# A Minibinder Against a Fibrobacterota Ryr Domain Protein

A proline stood where a loop of the target turned into a helix, and tyrosine and isoleucine side chains from the binder gathered around its ring. The target was a ryanodine receptor Ryr domain-containing protein from Fibrobacterota, possibly a single domain of it, and its partner was a 65-residue minibinder with three helices. All structures here were computed, and each outcome reflects a prediction about the interface rather than a measured affinity.

Target sequence: MIEFYPNSIYYPREAVEEKLAKGELQRTEKHLMGWTERHRGEIWDCARDDSDNPSDEILLDNLRALLLCKGSLQPAAEMGDMIREIKKEEWYRNESHHEDPEEVAEEWKAKYLVKWREARMFEAFILIEKRTAELLAILKSK

Starting binder: DFPFSEKEIEAYVDIGIEYVEEYGIDFEDFLEALIELRDEGDEDTKKLFSKLIERFEEYLAEKNA

Folding the sequences together gives this model.
């Protein structure tokens, strides 16, 4: 059974909350905190374009908008995770068919890449909701 | 001793190159993140990412030549 293709259209909030309760989103949370630290200046710049004295809600809105624009909390880590998913797919298929790794990678991307990336982004947005105080602390630190 | 075929390595290198190009990632930041993944991984992960880092450094050298 293939376990690696949830996406945000079909990925209910309850499933993300269950992962969070199980501690399965700790790395994503670390990446969110680090991403917010790295982009703190840009988030503030965008927020100040909206308002001279941005509220907490305006800061968080701009954090979300910038994350959506950037597309990933940590693209290199995402790439590493994708390789792990493709490696799992290779093992499932090679047990039966001895398929070419390049073909497995291309087929995996064609079938699952969009949904898989959507699921990762959805998890990040749920974490933003759950960690508002922590994110504001990072944004307001000096 | 090395559990990944050359075809697997080439497929994974191609994925990495696509990521760098798609996201416009600074290549040095990309390599640093790969080193972190390597250091946190088990022995097979360390072997894999050590090889990928080597290949990405070769790609960067060829691109800048």
């Amino acid at each position: 059974m293939i376990e690696f293709y949830p996406n945000s259209i079909y990925y209910p909030r309850e499933a993300v909350e269950e992962k969070l309760a199980k501690g399965e989103l700790q790395r994503t949370e670390k990446h969110l905190m680090g991403w917010t630290e790295r982009h703190r200046g840009e988030i503030w710049d965008c927020a100040r374009d909206d308002s001279d004295n941005p509220s907490d809600e305006i800061l968080l809105d701009n954090l979300r908008a910038l994350l959506l624009c950037k597309g990933s909390l940590q693209p290199a880590a995402e790439m590493g995770d994708m390789i792990r998913e493709i490696k799992k797919e290779e093992w499932y298929r090679n047990e039966s068919h001895h398929e070419d790794p390049e073909e497995v990678a291309e087929e995996w991307k064609a079938k699952y890449l969009v949904k898989w990336r959507e699921a990762r982004m959805f998890e990040a947005f749920i974490l933003i909701e759950k960690r508002t105080a922590e994110l504001l602390a990072i944004l307001k630190s000096k | 001793d090395f559990p990944f075929s050359e075809k697997e390595i080439e497929a994974y290198v191609d994925i990495g190159i696509e990521y760098v190009e798609e996201y416009g990632i600074d290549f040095e930041d990309f390599l640093e993140a790969l080193i972190e993944l390597r250091d946190e991984g088990d022995e097979d992960t360390k072997k894999l990412f050590s090889k990928l880092i080597e290949r990405f450094e070769e790609y960067l050298a060829e691109k800048n030549a």

That proline was the target's Pro75. The binder's first helix ran past it and along target Met79, Met82 and Ile83, forming salt bridges with target Lys87, Lys109 and Arg117. The second helix covered target Ala76 and Ala77. Each candidate carried one edit to the incumbent, the best design up to that point.

## Leu52Ile

Leu52Ile, in the binder's third helix, sharply decreased predicted affinity. Leucine had only grazed target Ile83, yet with isoleucine the binder could not be placed reliably. Branching next to the backbone may have disturbed the binder's own helix packing.

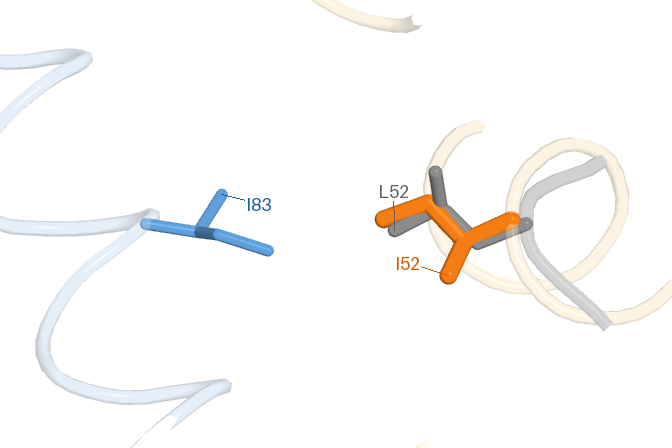
Leu52Ile laid onto the earlier pose, with the old side chain in gray, the new one in orange and target Ile83 in blue. Each close-up shows one of several predicted models, with close polar atoms joined by dashes; only those that persist from model to model count as bonds in the text.

## Leu52Lys

With Leu52Lys, the modelled interaction became far weaker. The light touch on target Ile83 again gave way to an uncertain binding arrangement. Since neither a charged side chain nor an isomer could replace it, leucine probably supported the fold through both shape and hydrophobicity.

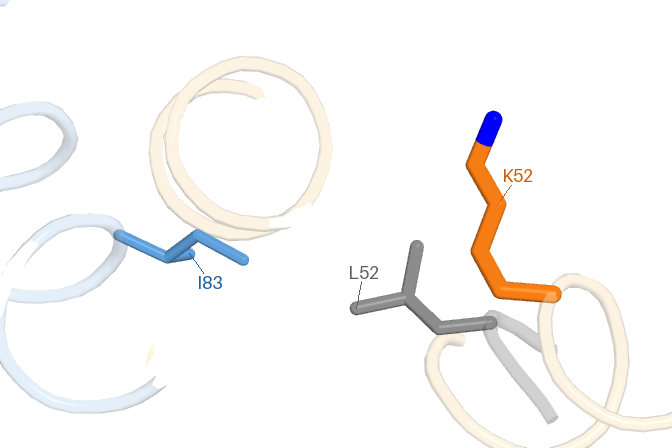
Leu52Lys laid onto the earlier pose, beside target Ile83.

## Ile15Thr

Predicted affinity fell steeply with Ile15Thr, in the first helix. Isoleucine had rested against target Met82, whereas the smaller, more polar threonine scarcely reached Met82 or Lys109. Binder Tyr19 also lost its hydrogen bond to target Arg117. The methionine apparently needed a fuller nonpolar partner.

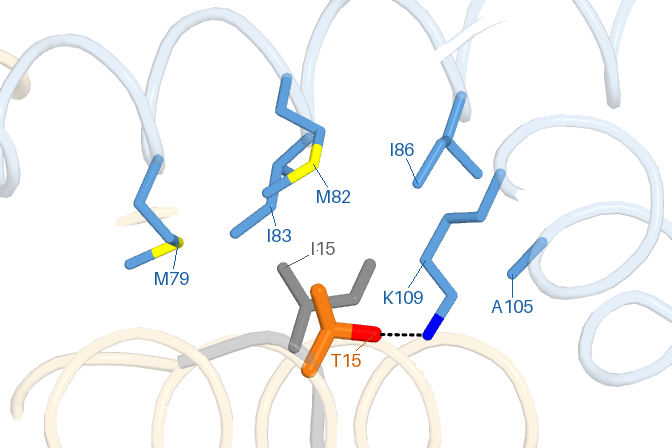
Ile15Thr among target Met79, Met82, Ile83, Ile86, Ala105 and Lys109.

## Tyr23Val

Tyr23Val, at the end of the first helix, left predicted affinity about the same, and the incumbent stayed. Tyrosine had lain against target Gly71, Ser72, Pro75 and Arg117 and hydrogen-bonded to Glu78. Valine merely brushed target Lys70 and Arg117. Either the tyrosine's contacts were worth little on balance, or new packing elsewhere, including binder Phe30 against target Pro75, compensated.

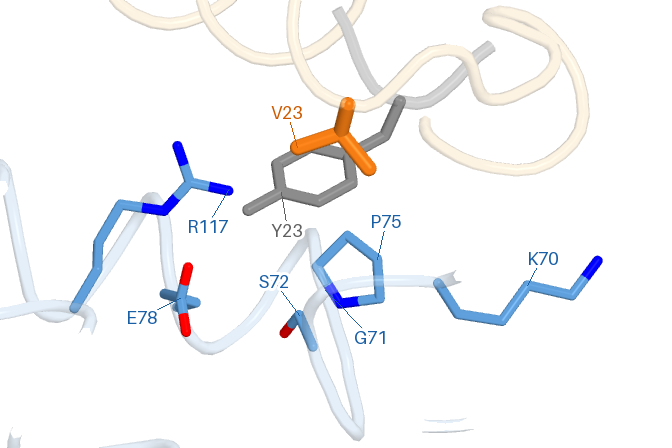
Tyr23Val with target Lys70, Gly71, Ser72, Pro75, Glu78 and Arg117.

## Glu10Pro

Glu10Pro made the modelled interaction much weaker. Neither residue kept a steady contact with the target, but nearby binder Lys7 left target Pro101, and binder Glu8 and Tyr12 lost contacts with target Glu90. Proline lacks the backbone amide hydrogen that a helix uses, so it plausibly distorted the first helix.

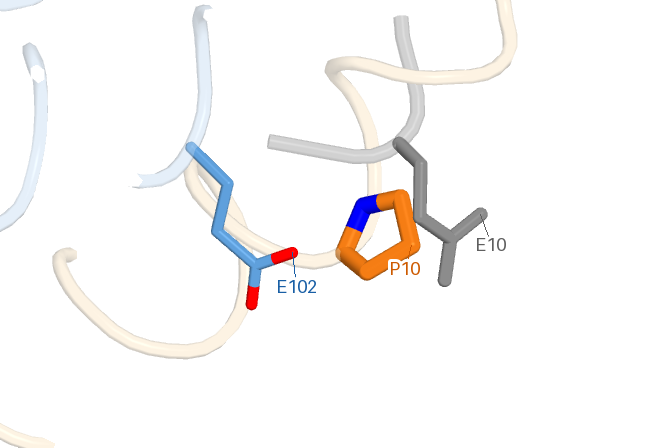
Glu10Pro near target Glu102.

## Leu37Ile

In the second helix, Leu37Ile brought a large decrease in predicted affinity. Leucine had covered target Ala76 and Ala77, while isoleucine retained only Ala77. Alanines offer a low surface that a partner must reach toward, and leucine, branching farther from its backbone, may have done so more easily.

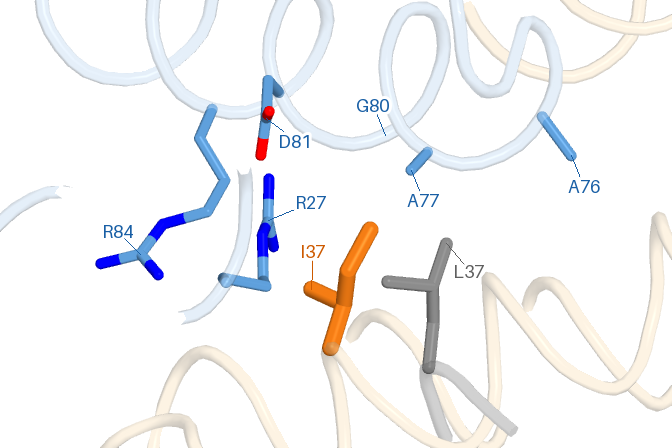
Leu37Ile with target Arg27, Ala76, Ala77, Gly80, Asp81 and Arg84.

## Glu10Gly

The modelled interaction weakened greatly with Glu10Gly. The position still made no lasting target contact, and again binder Lys7 lost its packing against target Pro101, as did binder Glu8 against target Glu90. Flexible glycine and rigid proline both favor helices poorly, suggesting that glutamate had helped keep this one in shape.

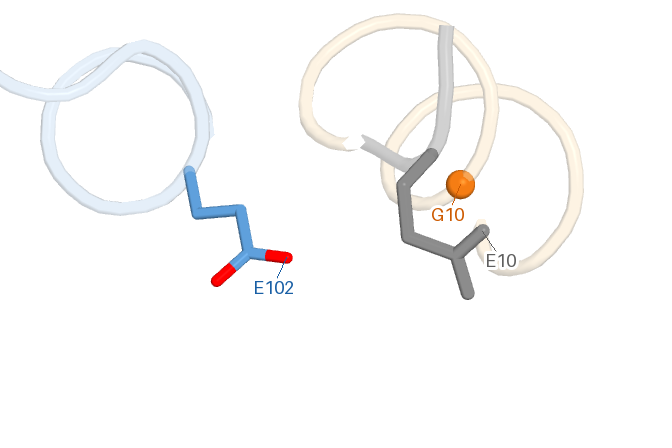
Glu10Gly near target Glu102.

## Glu8Ala

Glu8Ala, early in the first helix, lowered predicted affinity by a wide margin. Glutamate had formed a salt bridge with target Lys87 and leaned on Glu90 and Pro101, which alanine hardly reached. The edit removed a negative charge close to target Glu90, but the lost bridge and packing seemingly outweighed that relief.

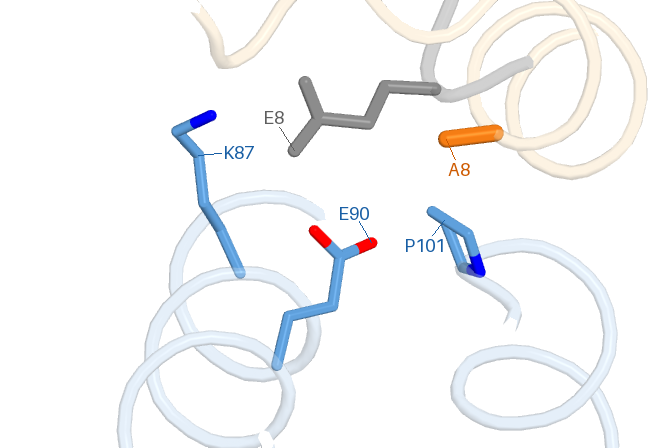
Glu8Ala with target Lys87, Glu90 and Pro101.

## Gly16Leu

A far weaker modelled interaction followed Gly16Leu, also in the first helix. Glycine had been just within reach of target Met79, and the leucine candidate yielded no dependable pose. There was probably no room for a bulky side chain, either against the target or between the binder's helices.

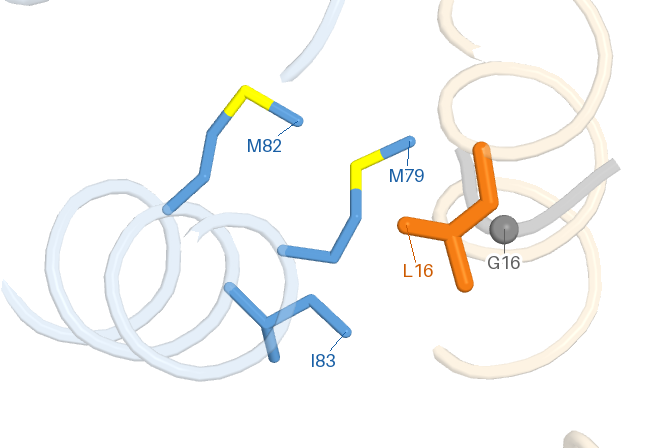
Gly16Leu with target Met79, Met82 and Ile83.

## Glu18Ile

Glu18Ile sharply decreased predicted affinity. This first-helix glutamate had paired with target Lys109 despite lying near the like charge of Glu106. Isoleucine could form no salt bridge and only skimmed target Leu113. As at binder position 8, the charge pair appeared to be worth the neighboring repulsion.

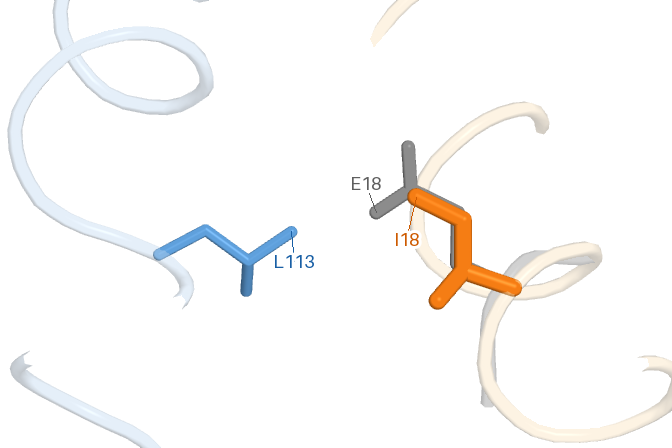
Glu18Ile near target Leu113, with the old binder laid onto the new pose.

## Tyr23Phe

Tyr23Phe increased predicted affinity, and this candidate became the incumbent. Removing the hydroxyl ended the hydrogen bond to target Glu78, and the ring moved from target Gly71, Ser72 and Pro75 to Leu113 and Val114, keeping Arg117. Binder Tyr12 exchanged its hydrogen bond to target Glu90 for packing against Ile86 and Ala105. Valine had already suggested that the hydroxyl was dispensable. Phenylalanine may have done better by keeping a broad nonpolar face with no polar group to strip of water.

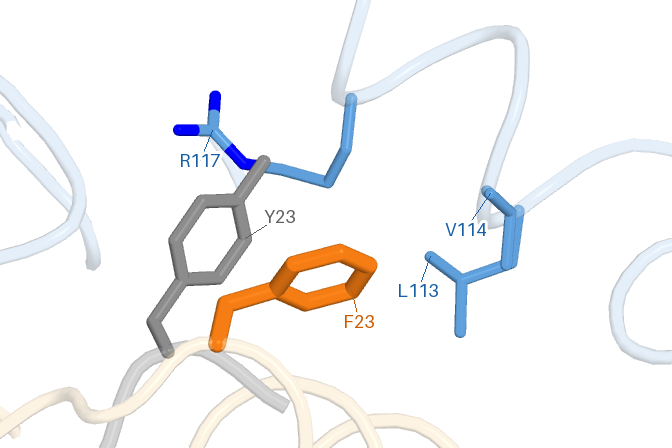
Tyr23Phe with target Leu113, Val114 and Arg117, the old binder laid onto the new pose.

## Leu37Val

The modelled interaction was essentially unchanged by Leu37Val, and the edit was not kept. Where leucine had spanned target Ala76 and Ala77, the shorter valine held only Ala76. In this background, the reduced coverage carried no evident cost.

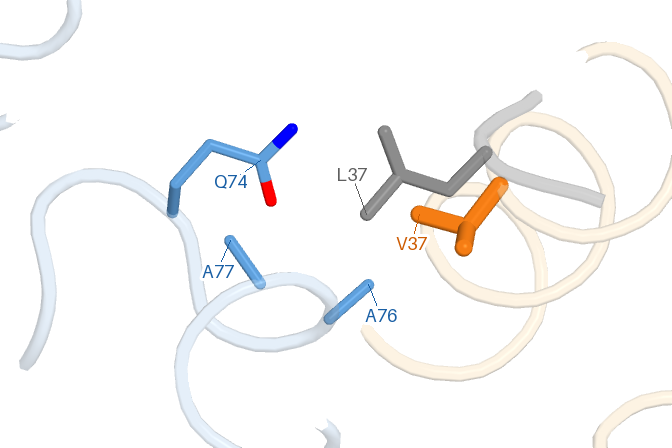
Leu37Val with target Gln74, Ala76 and Ala77.

## Ala11Leu

With Ala11Leu the modelled interaction grew stronger, and the edit joined Phe23 in a new incumbent. From the first helix, alanine had met only target Glu102, whereas leucine also reached Pro101 and Ala105. Binder Lys7 gained a salt bridge to target Asp100, and binder Tyr19 regained its contact with target Met79 and its hydrogen bond to Arg117, although binder Tyr12 left target Ile86 and Ala105. Leucine, well suited to helices, likely filled spare room and seated this helix more snugly.

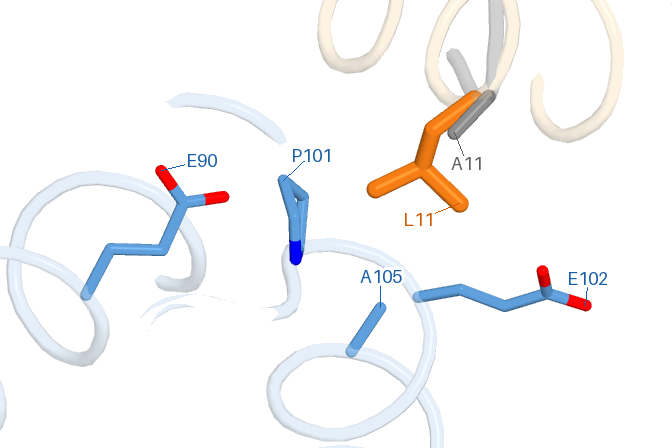
Ala11Leu with target Glu90, Pro101, Glu102 and Ala105, the old binder laid onto the new pose.

## Leu37Val

Applied to the new incumbent, Leu37Val greatly decreased predicted affinity. Valine touched target Ala76 and Ala77 just as leucine had, so the local contacts did not explain the result. Farther away, binder Phe23, which in this incumbent lay back beside target Ser72 and Pro75, lost those contacts. An edit tolerated with Ala11 in the binder had become costly with Leu11.

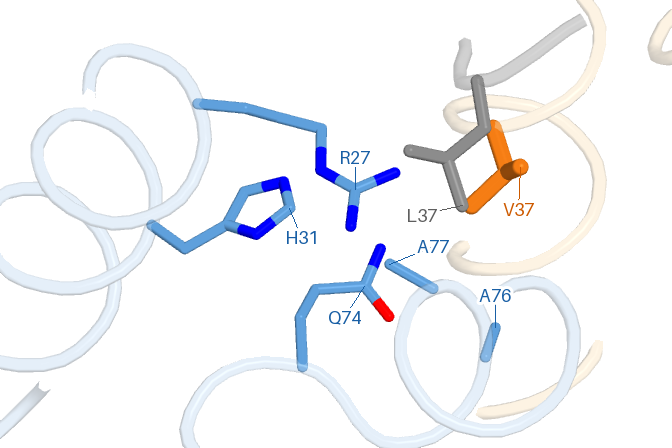
Leu37Val with target Arg27, His31, Gln74, Ala76 and Ala77.

## Glu40Arg

The charge reversal Glu40Arg, in the second helix, left the modelled interaction much weaker. Glutamate had formed a salt bridge with target Lys30, while arginine found no stable partner, presumably because it shared the lysine's charge. The distant bridge from binder Lys7 to target Asp100 also disappeared.

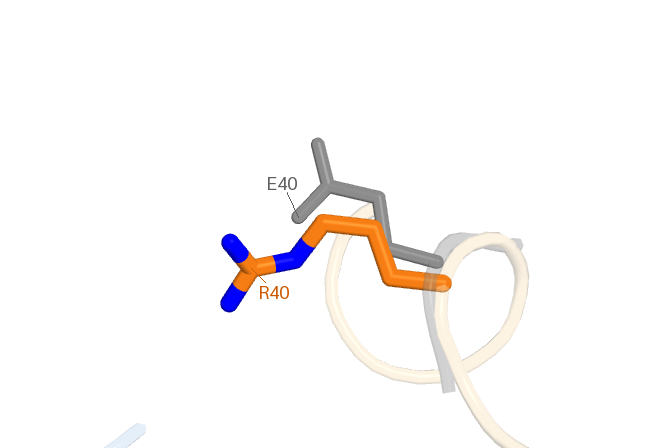
Glu40Arg, with the old binder laid onto the new pose and no target residue close enough to draw.

## Ile25Tyr

Predicted affinity dropped heavily with Ile25Tyr, in the loop after the first helix. Tyrosine preserved isoleucine's contact with target Pro75 and added hydrogen bonds to target Arg117 and the backbone of Lys70. However, binder Glu22 lost its salt bridge to that arginine, and binder Leu11 and Phe23 lost some packing. The new bonds may have displaced more valuable interactions.

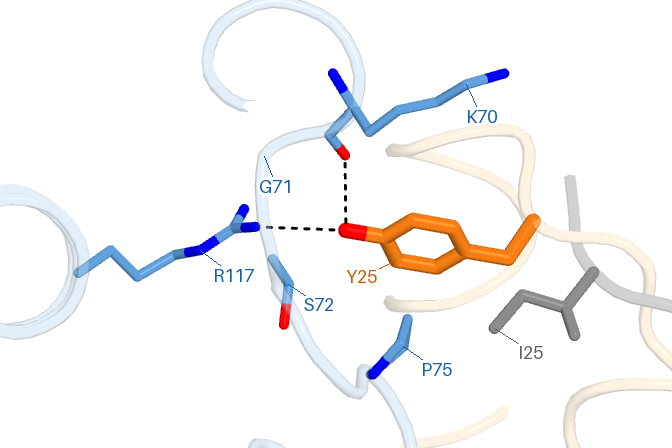
Ile25Tyr with target Lys70, Gly71, Ser72, Pro75 and Arg117.

## Ile15Lys

Ile15Lys weakened the modelled interaction severely. Packing against target Met82 was replaced by a positive charge close to target Lys109. The binder shifted, separating its Phe4 from target Lys87 and its Lys7 from target Asp100. Repulsion and the cost of burying a charge probably both contributed.

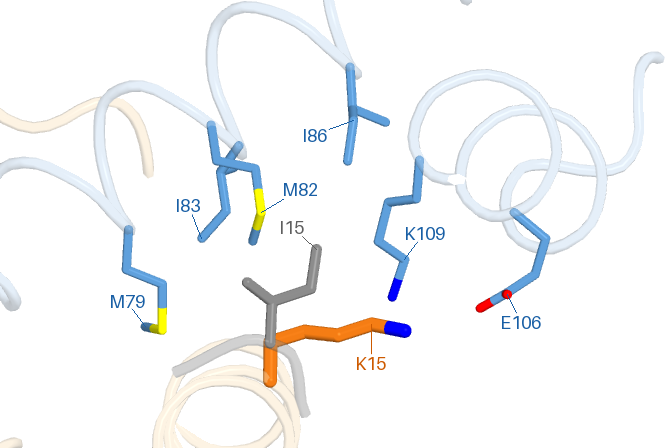
Ile15Lys among target Met79, Met82, Ile83, Ile86, Glu106 and Lys109.

## Ile15Trp

Ile15Trp produced a large decrease in predicted affinity. Tryptophan kept the contact with target Met82 and extended to Ile86, Ala105 and Lys109, but binder Leu11 came away from target Pro101 and Ala105. The indole may have crowded out its neighbor a helical turn away. Together with threonine and lysine, it pointed to a need for a nonpolar side chain of moderate size.

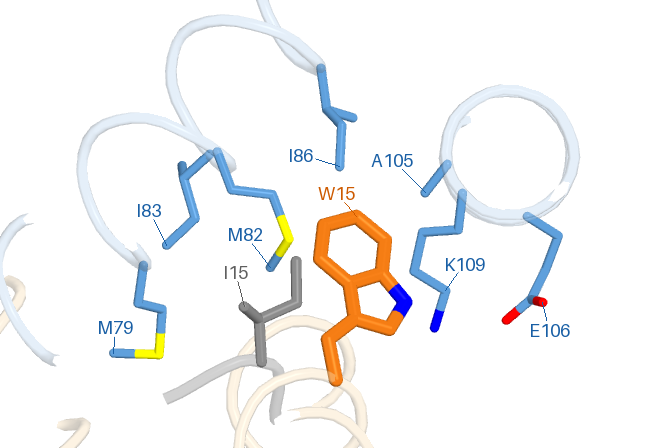
Ile15Trp among target Met79, Met82, Ile83, Ile86, Ala105, Glu106 and Lys109.

## The resulting design and the target's preferences

The best design carried Tyr23Phe and Ala11Leu. Its interface was confidently modelled, and its predicted affinity was far higher than that of the starting binder.

Final binder: DFPFSEKEIELYVDIGIEYVEEFGIDFEDFLEALIELRDEGDEDTKKLFSKLIERFEEYLAEKNA

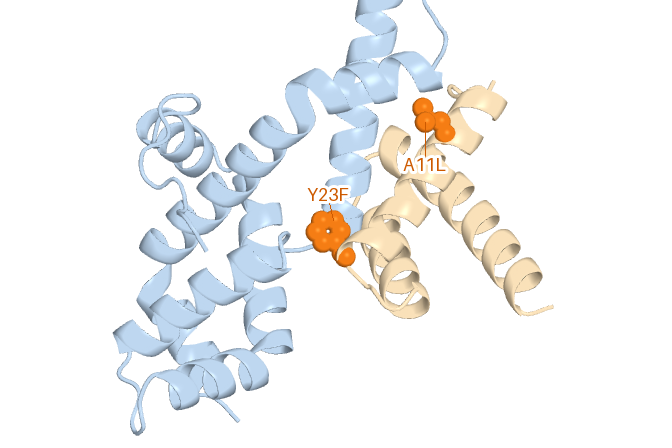
The whole final complex, with the target in pale blue, the binder in pale orange and the side chains changed by Ala11Leu and Tyr23Phe as orange spheres.

The predictions favored a first helix with closely fitted nonpolar side chains: leucine at position 11 against target Pro101, Glu102 and Ala105, isoleucine at 15 against target Met82, and phenylalanine at 23, which finally lay against target Gly71, Ser72 and Pro75. Binder Tyr19 sat centrally, hydrogen-bonded to target Glu78 and Arg117, although no edit tested it. Beyond that helix, binder Ile25 suited target Pro75, and binder Leu37 was the most dependable cover for target Ala76 and Ala77.

Around this core, the predictions favored glutamates at binder positions 8, 18 and 40, facing target Lys87, Lys109 and Lys30 respectively. They also favored keeping binder Gly16, Leu52 and a helix-compatible residue at 10, despite little direct contact. They disfavored removing or reversing those paired charges, putting proline or glycine at 10, placing a polar, charged or oversized residue at 15, and adding bulk at 16 or 25.